The target was a winged helix-turn-helix transcriptional regulator.

Target sequence: MGRDLFAVLAEPARRALLDELVAGERSVGELVAATGAAQPSVSKHLGVLADAGLVRVRAEGARRIYALDPTPLGAVDRWLAPYRAAADRRLEVLERRLDAVAAAEGVPGGHETRRDARRPTDVMRRGRSRRRDA

Starting minibinder sequence: GPRRLSRRELRRRLFNAARPEIRELLAERAADDDDAAAAAAANDPDGFQAFLDLFQWFLDFRDRYYDDDQ

Folding the sequences together gives this model.
């Protein structure tokens, strides 16, 4: 499942609040000022984030202080992993092609005068002389 | 020669190139898991764009939150 977290994070206003909390704790008033959103909207989104476990709240005098709790984001990361792997595979292919182009154009500074005159000894795998129950 | 692309910029370009594969993976997940979020992303252009926005945000957010070793 984990789809409730996906739906929670699909709302850009909630992502903006999490962005503000990366750097540290904030009161509701500080989040209102930082985002420019109306306070009832900020408070509603903070409630949704708290219910999802993505933020914690504590009282400090008359203020409510919110802090990020990233623990549930592990499930989001796992949900996204196949798509990240697809992008990573394309990056690896590109890096190999760039290396091959650089080598062909002599971009590496090394001149290579390899003359390993060593004759290759065929190291054939011996067939197994030991038979299984045959 | 030309300046090297940053890792972040290269990732963004490769992410865009991987869009068809990502869409296909989402469609498979939607069919296999009866997953409403994957189904919305696979079958609705606005839902797919929302998925891509969330994915890019999450990669950036993860980099900022977990120790960035600059």
């Amino acid at each position: 499942m984990g789809r409730d977290l996906f739906a929670v994070l699909a709302e850009p206003a909630r992502r903006a609040l999490l962005d503000e909390l990366v750097a540290g704790e904030r009161s509701v008033g500080e989040l209102v000022a930082a985002t420019g959103a109306a306070q009832p909207s900020v408070s509603k989104h903070l409630g949704v984030l708290a219910d999802a476990g993505l933020v914690r709240v504590r009282a400090e005098g008359a203020r409510r202080i919110y802090a990020l709790d990233p623990t549930p984001l592990g499930a989001v990361d796992r949900w996204l992993a196949p798509y990240r792997a697809a992008a990573d595979r394309r990056l690896e292919v590109l890096e190999r092609r760039l290396d091959a182009v650089a080598a062909a154009e002599g971009v590496p500074g090394g001149h290579e005068t390899r003359r390993d005159a060593r004759r290759p000894t065929d190291v054939m795998r011996r067939g197994r002389s030991r038979r299984r129950d045959a | 020669g030309p300046r090297r692309l940053s890792r972040r910029e290269l990732r963004r370009r490769l992410f865009n190139a991987a869009r068809p594969e990502i869409r296909e993976l989402l469609a498979e997940r939607a069919a296999d898991d009866d997953d409403a979020a994957a189904a919305a992303a696979a079958n609705d252009p606005d839902g797919f764009q929302a998925f891509l926005d969330l994915f890019q945000w999450f990669l950036d957010f993860r980099d900022r939150y977990y120790d960035d070793d600059q």

All structures and effects on binding described here were computed rather than measured.

## Variant L26→V/F61→W

In the starting binder, L26 lay against target W79 and Y83, and F61 against target L18, V22, L68 and L73. With this parent sequence as the baseline, L26→V/F61→W left predicted affinity unchanged and was not retained. V26 kept only the Y83 contact, while W61 added packing against target D19 and a hydrogen bond to the L18 backbone. The mutations may have been individually neutral or may have offset each other.

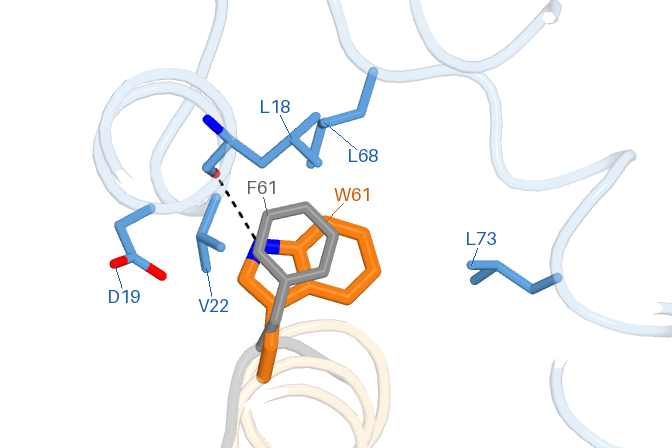
Binder F61→W beside target L18, D19, V22, L68 and L73, with the old side chain gray, the new one orange and target residues blue. Throughout, dashed lines are the polar contacts of just the one model drawn; only those that persist from model to model count as bonds in the text.

## Variant R29→A

Binder R29, in helix 1, rested on target W79 and hydrogen-bonded to its backbone and to Y83. When the binder was modified by R29→A, its predicted affinity held steady, and the parent sequence was kept. A29 only grazed Y83, while binder L25 gained contact with target P82, suggesting that the arginine's bonds were dispensable in this background.

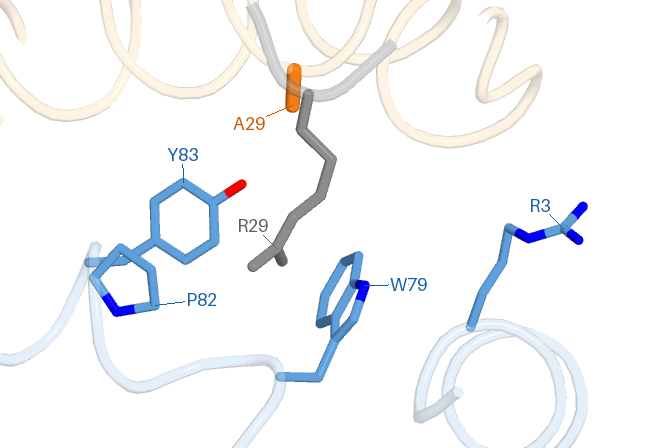
Binder R29→A with target R3, W79, P82 and Y83.

## Variant L26→Y

L26→Y replaced the helix 1 leucine that contacted target W79 and Y83. Variant and parent sequence were predicted to bind about equally, so leucine stayed. In a shifted pose, Y26 scarcely reached Y83, and neighbouring contacts were both lost and gained, perhaps in rough balance.

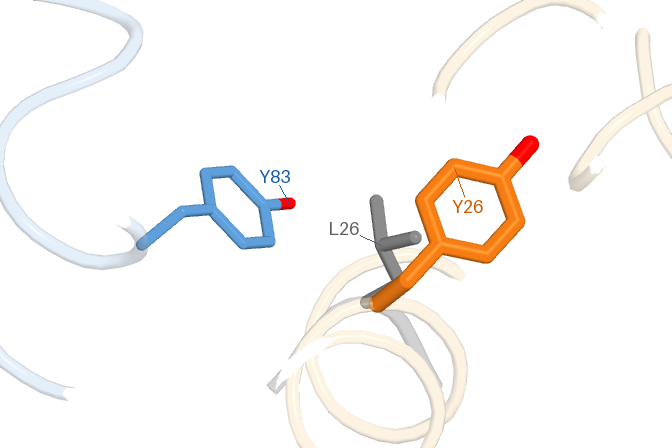
Binder L26→Y beside target Y83.

## Variant D35→E

The binder's loop residue D35 lay against target W79 and hydrogen-bonded to it. For the D35→E variant, the modelled interface bound no differently, and the mutation was dropped. E35 instead formed a salt bridge with target R3, while binder D34 took over the interactions with W79, which probably compensated.

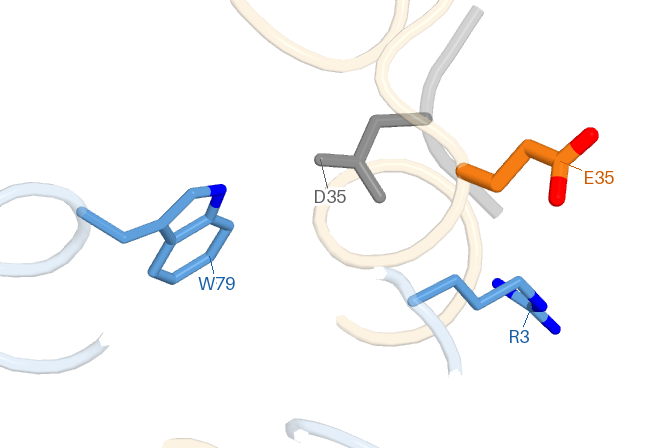
Binder D35→E with target R3 and W79.

## Variant L14→R

Binder L14, in helix 1, contacted target L91. The predicted effect of L14→R on binding was favorable, and the variant became the parent sequence. R14 still leaned on L91, as arginine's aliphatic stem allows, but no new contact explained the improvement.

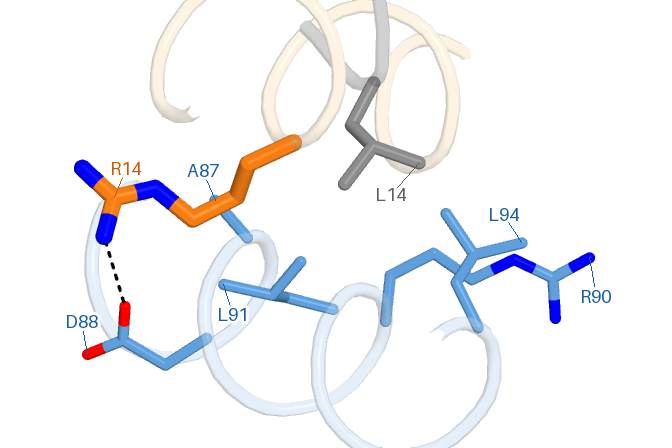
Binder L14→R among target A87, D88, R90, L91 and L94.

## Variant L10→V

Binder L10, earlier in helix 1, had no persistent contact with the target. Computed binding was unaltered by L10→V, which was set aside. The smaller valine likewise found no lasting partner, consistent with a peripheral position in this pose.

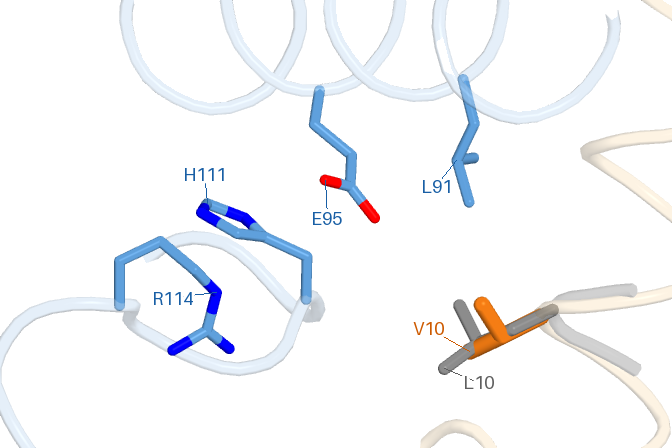
Binder L10→V with target L91, E95, H111 and R114.

## Variant L10→F

L10→F exchanged the same unengaged leucine for an aromatic residue. Relative to the parent sequence, it kept predicted affinity at baseline and was not adopted. The ring made no stable contact either, so added bulk apparently offered little here.

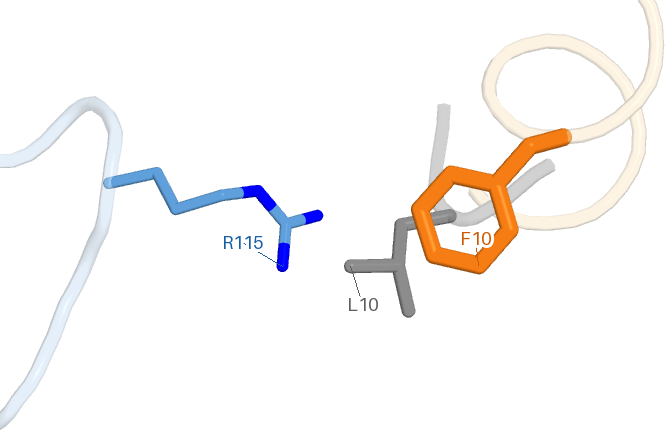
Binder L10→F near target R115.

## Variant A50→E/R62→Q

In binder helix 3, A50 had no regular target partner, whereas R62 formed a salt bridge with target D77. With A50→E/R62→Q, predicted affinity rose, and both mutations were carried forward. E50 remained unengaged, and Q62 hydrogen-bonded to D77. Because R62 had lain near target R84 in the starting model, neutral glutamine may have relieved charge repulsion while preserving a polar contact, although neither mutation was tested alone.

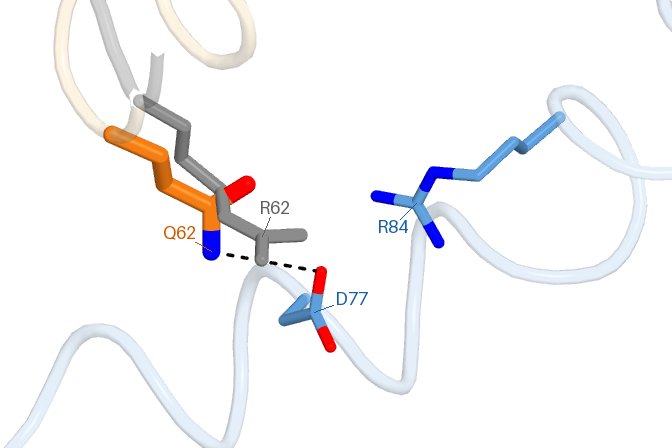
Binder R62→Q with target D77 and R84.

## Variant A31→E

A31→E altered a helix 1 residue with no sustained target contact. The variant was expected to bind much like the parent sequence, which was retained. E31 also stayed clear of the target, probably explaining the indifference, and a backbone hydrogen bond from binder A17 to target R90 disappeared without evident cost.

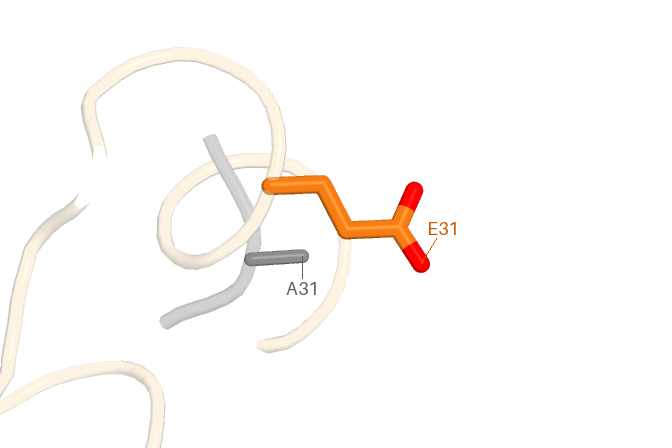
Binder A31→E, with no target residue close enough to be drawn.

## Variant A17→W

Binder A17, in helix 1, hydrogen-bonded through its backbone to target R90. For the A17→W variant, the modelled interface bound worse, and alanine was kept. W17 preserved that bond and added packing against target L94, so the contacts alone did not explain the decline. The pose shifted, however, suggesting that the large indole was accommodated at some cost to the overall fit.

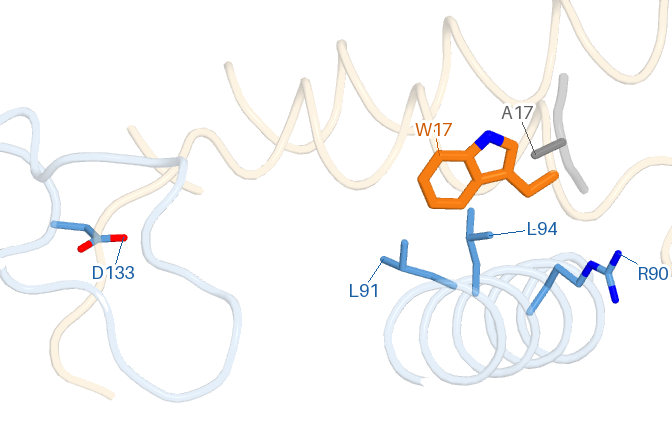
Binder A17→W with target R90, L91, L94 and D133.

## Variant A37→V

Binder A37, in helix 2, touched target F6. A37→V had a favorable effect on predicted binding and entered the parent sequence. Valine reached target R3 and W79 as well as F6, although the bond between binder A17 and target R90 was lost. Its branched side chain probably filled space beside the aromatic rings that alanine had left empty.

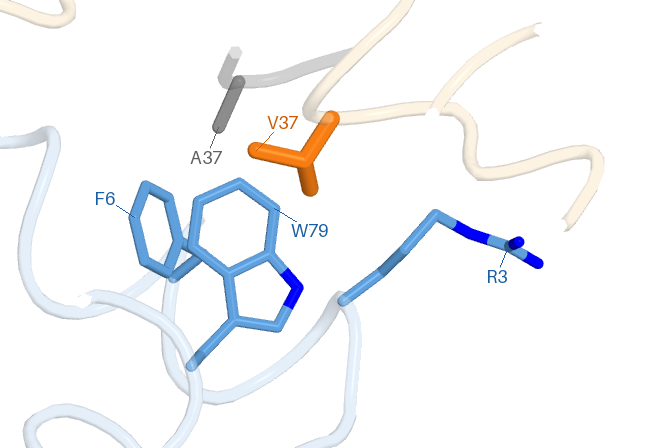
Binder A37→V with target R3, F6 and W79.

## Variant F15→I

Binder F15, in helix 1, made only glancing contact with target A87. Tighter binding was computed for F15→I, and it was carried forward. I15 was just as marginally engaged, but binder A18 now met target A86. The smaller side chain may have let the helix settle more closely, though its own contacts offered no explanation.

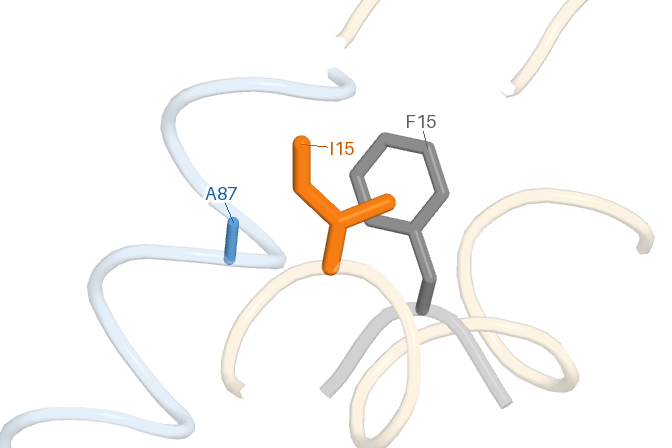
Binder F15→I beside target A87.

## Variant L26→A

Binder L26 still rested against target W79 and Y83. Compared with the parent sequence, L26→A sharply lowered predicted affinity and was rejected. A26 hardly reached Y83, binder R29 lost its hydrogen bond to that residue, and binder E21 lost its contact with target A86 and its salt bridge to R89. Valine and tyrosine had also given up W79 without a net penalty, albeit in an earlier parent sequence, so alanine may have been too small to support the surrounding interface.

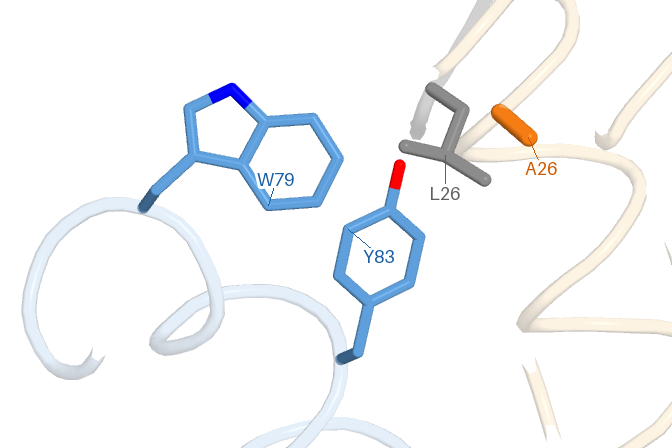
Binder L26→A with target W79 and Y83.

## Variant L26→A/A36→P

L26→A/A36→P combined the same truncation beside target W79 and Y83 with a mutation in helix 2, where A36 had only brushed target R3. The variant was predicted to bind far more weakly than the parent sequence and was discarded. P36 made little contact with R3, A26 made little with Y83, and binder A38 parted from W79. Since L26→A had been very costly alone, it probably accounted for the decline.

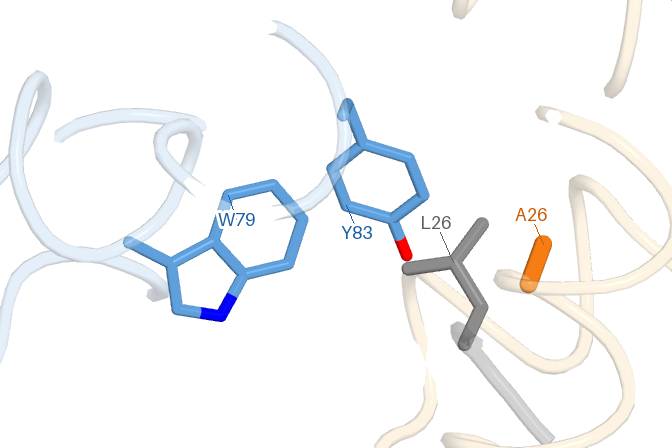
Binder L26→A in the double variant, beside target W79 and Y83.

## Variant L26→A/F61→L

Here L26→A, beside target W79 and Y83, was paired with F61→L, which removed the helix 3 ring lying against target L18, V22, L68 and L73. The modelled interface bound much worse, and neither mutation was kept. The pose shifted, A26 again only skimmed Y83, and L61 retained just V22. Leucine appeared to cover this hydrophobic patch poorly, but any cost could not be separated from that of L26→A.

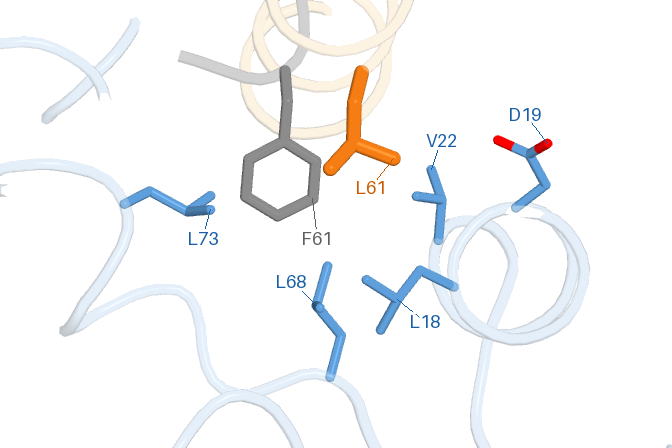
Binder F61→L with target L18, D19, V22, L68 and L73.

## Variant I15→V/V37→L

Binder I15 lightly touched target A87, and V37 contacted target R3, F6 and W79. The predicted effect of I15→V/V37→L was neutral, leaving the parent sequence in place. Both new residues kept the same partners, although the pose shifted and binder A18 left target A86. These sites seemed to tolerate modest changes in aliphatic size, at least in combination.

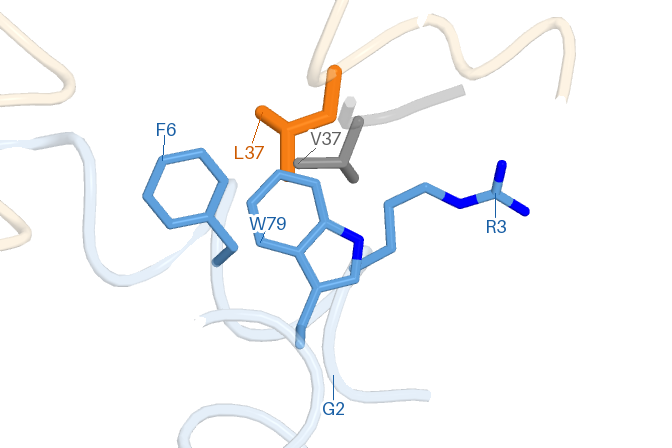
Binder V37→L with target G2, R3, F6 and W79.

## Variant R14→A/L59→Q

Binder R14 lay on target L91, while L59, in helix 3, scarcely met target R84. Computation gave tighter binding for R14→A/L59→Q, which became the parent sequence. In a shifted pose, A14 contacted target R90 and L91, and Q59 lay against R84. Binder L10, E21 and F55 also gained contacts with target L98, R90 and A87, respectively. As arginine had earlier outperformed leucine at position 14, smaller was not simply better there, and the pair may instead have allowed a closer seating of the helices.

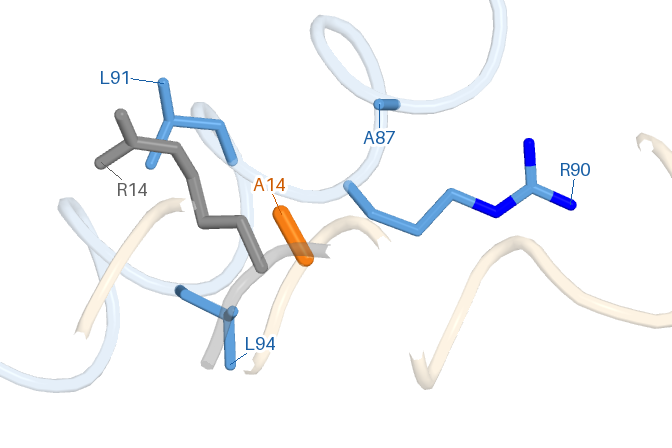
Binder R14→A with target A87, R90, L91 and L94.

## Variant A14→R/L54→F

Binder A14 contacted target R90 and L91, and L54, in helix 3, contacted target F6, L9 and A10. On introduction of A14→R/L54→F, predicted affinity fell, so the parent sequence stood. R14 exchanged R90 for target A87, and F54 exchanged A10 for target V76 and L80. The pose moved and the contacts recently gained by binder L10, E21 and F55 vanished, a plausible cause that could not be assigned to either mutation.

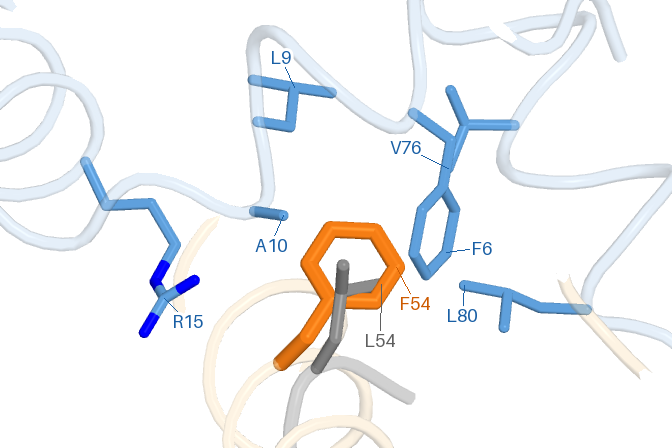
Binder L54→F with target F6, L9, A10, R15, V76 and L80.

## Variant A14→R/Y65→L

A14→R/Y65→L replaced the alanine beside target R90 and L91 and the helix 3 tyrosine lying on target L68 and P70. The variant was predicted to bind more weakly than the parent sequence and was not retained. In an altered pose, R14 kept only L91 and L65 only L68, while binder L10 and E21 again lost target L98 and R90. This recurrence suggested that arginine no longer suited position 14, although the loss of P70 may also have mattered.

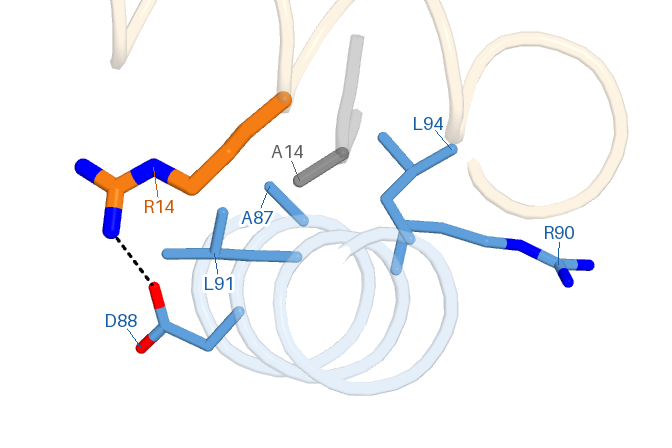
Binder A14→R with target A87, D88, R90, L91 and L94.

## Final design and target preferences

The best design was the R14→A/L59→Q variant, which differed from the start by L14→A/F15→I/A37→V/A50→E/L59→Q/R62→Q. It was predicted to bind far better than the starting binder, and its interface was modelled with confidence.

Final sequence: GPRRLSRRELRRRAINAARPEIRELLAERAADDDDAVAAAAANDPDGFQEFLDLFQWFQDFQDRYYDDDQ

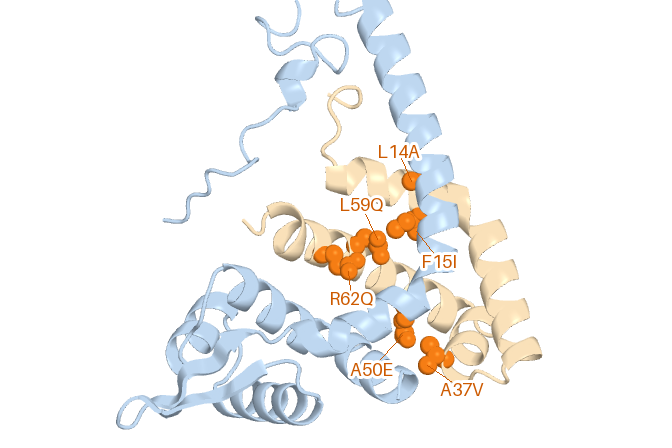
The final complex, with the target pale blue, the binder pale orange and the side chains that differ from the start as orange spheres.

The predictions favored a binder that covered the target's nonpolar helical surface with large hydrophobic side chains. On binder helix 3, F51, L54, F55, W57, F58, F61 and Y65 spanned target F6, L9, L18, V22, L68, L73, L80 and Y83, while binder W57 and R64 made polar contacts with target D19. None of these was mutated alone, so their importance was inferred mainly from the structures. Around target W79 and Y83, the predictions favored a residue larger than alanine at binder position 26 and a medium aliphatic side chain such as valine at 37. Isoleucine was preferred to phenylalanine at 15.

Near target D77 and R84, the favored binder carried neutral, polar glutamines at 59 and 62, each supported only as part of a pair, with A14 and E50 respectively. The predictions argued most strongly against alanine at binder position 26, and also against tryptophan at 17 and the return of arginine at 14 together with F54 or L65. The mutations tried at binder positions 10, 29, 31 and 35 offered no predicted gain.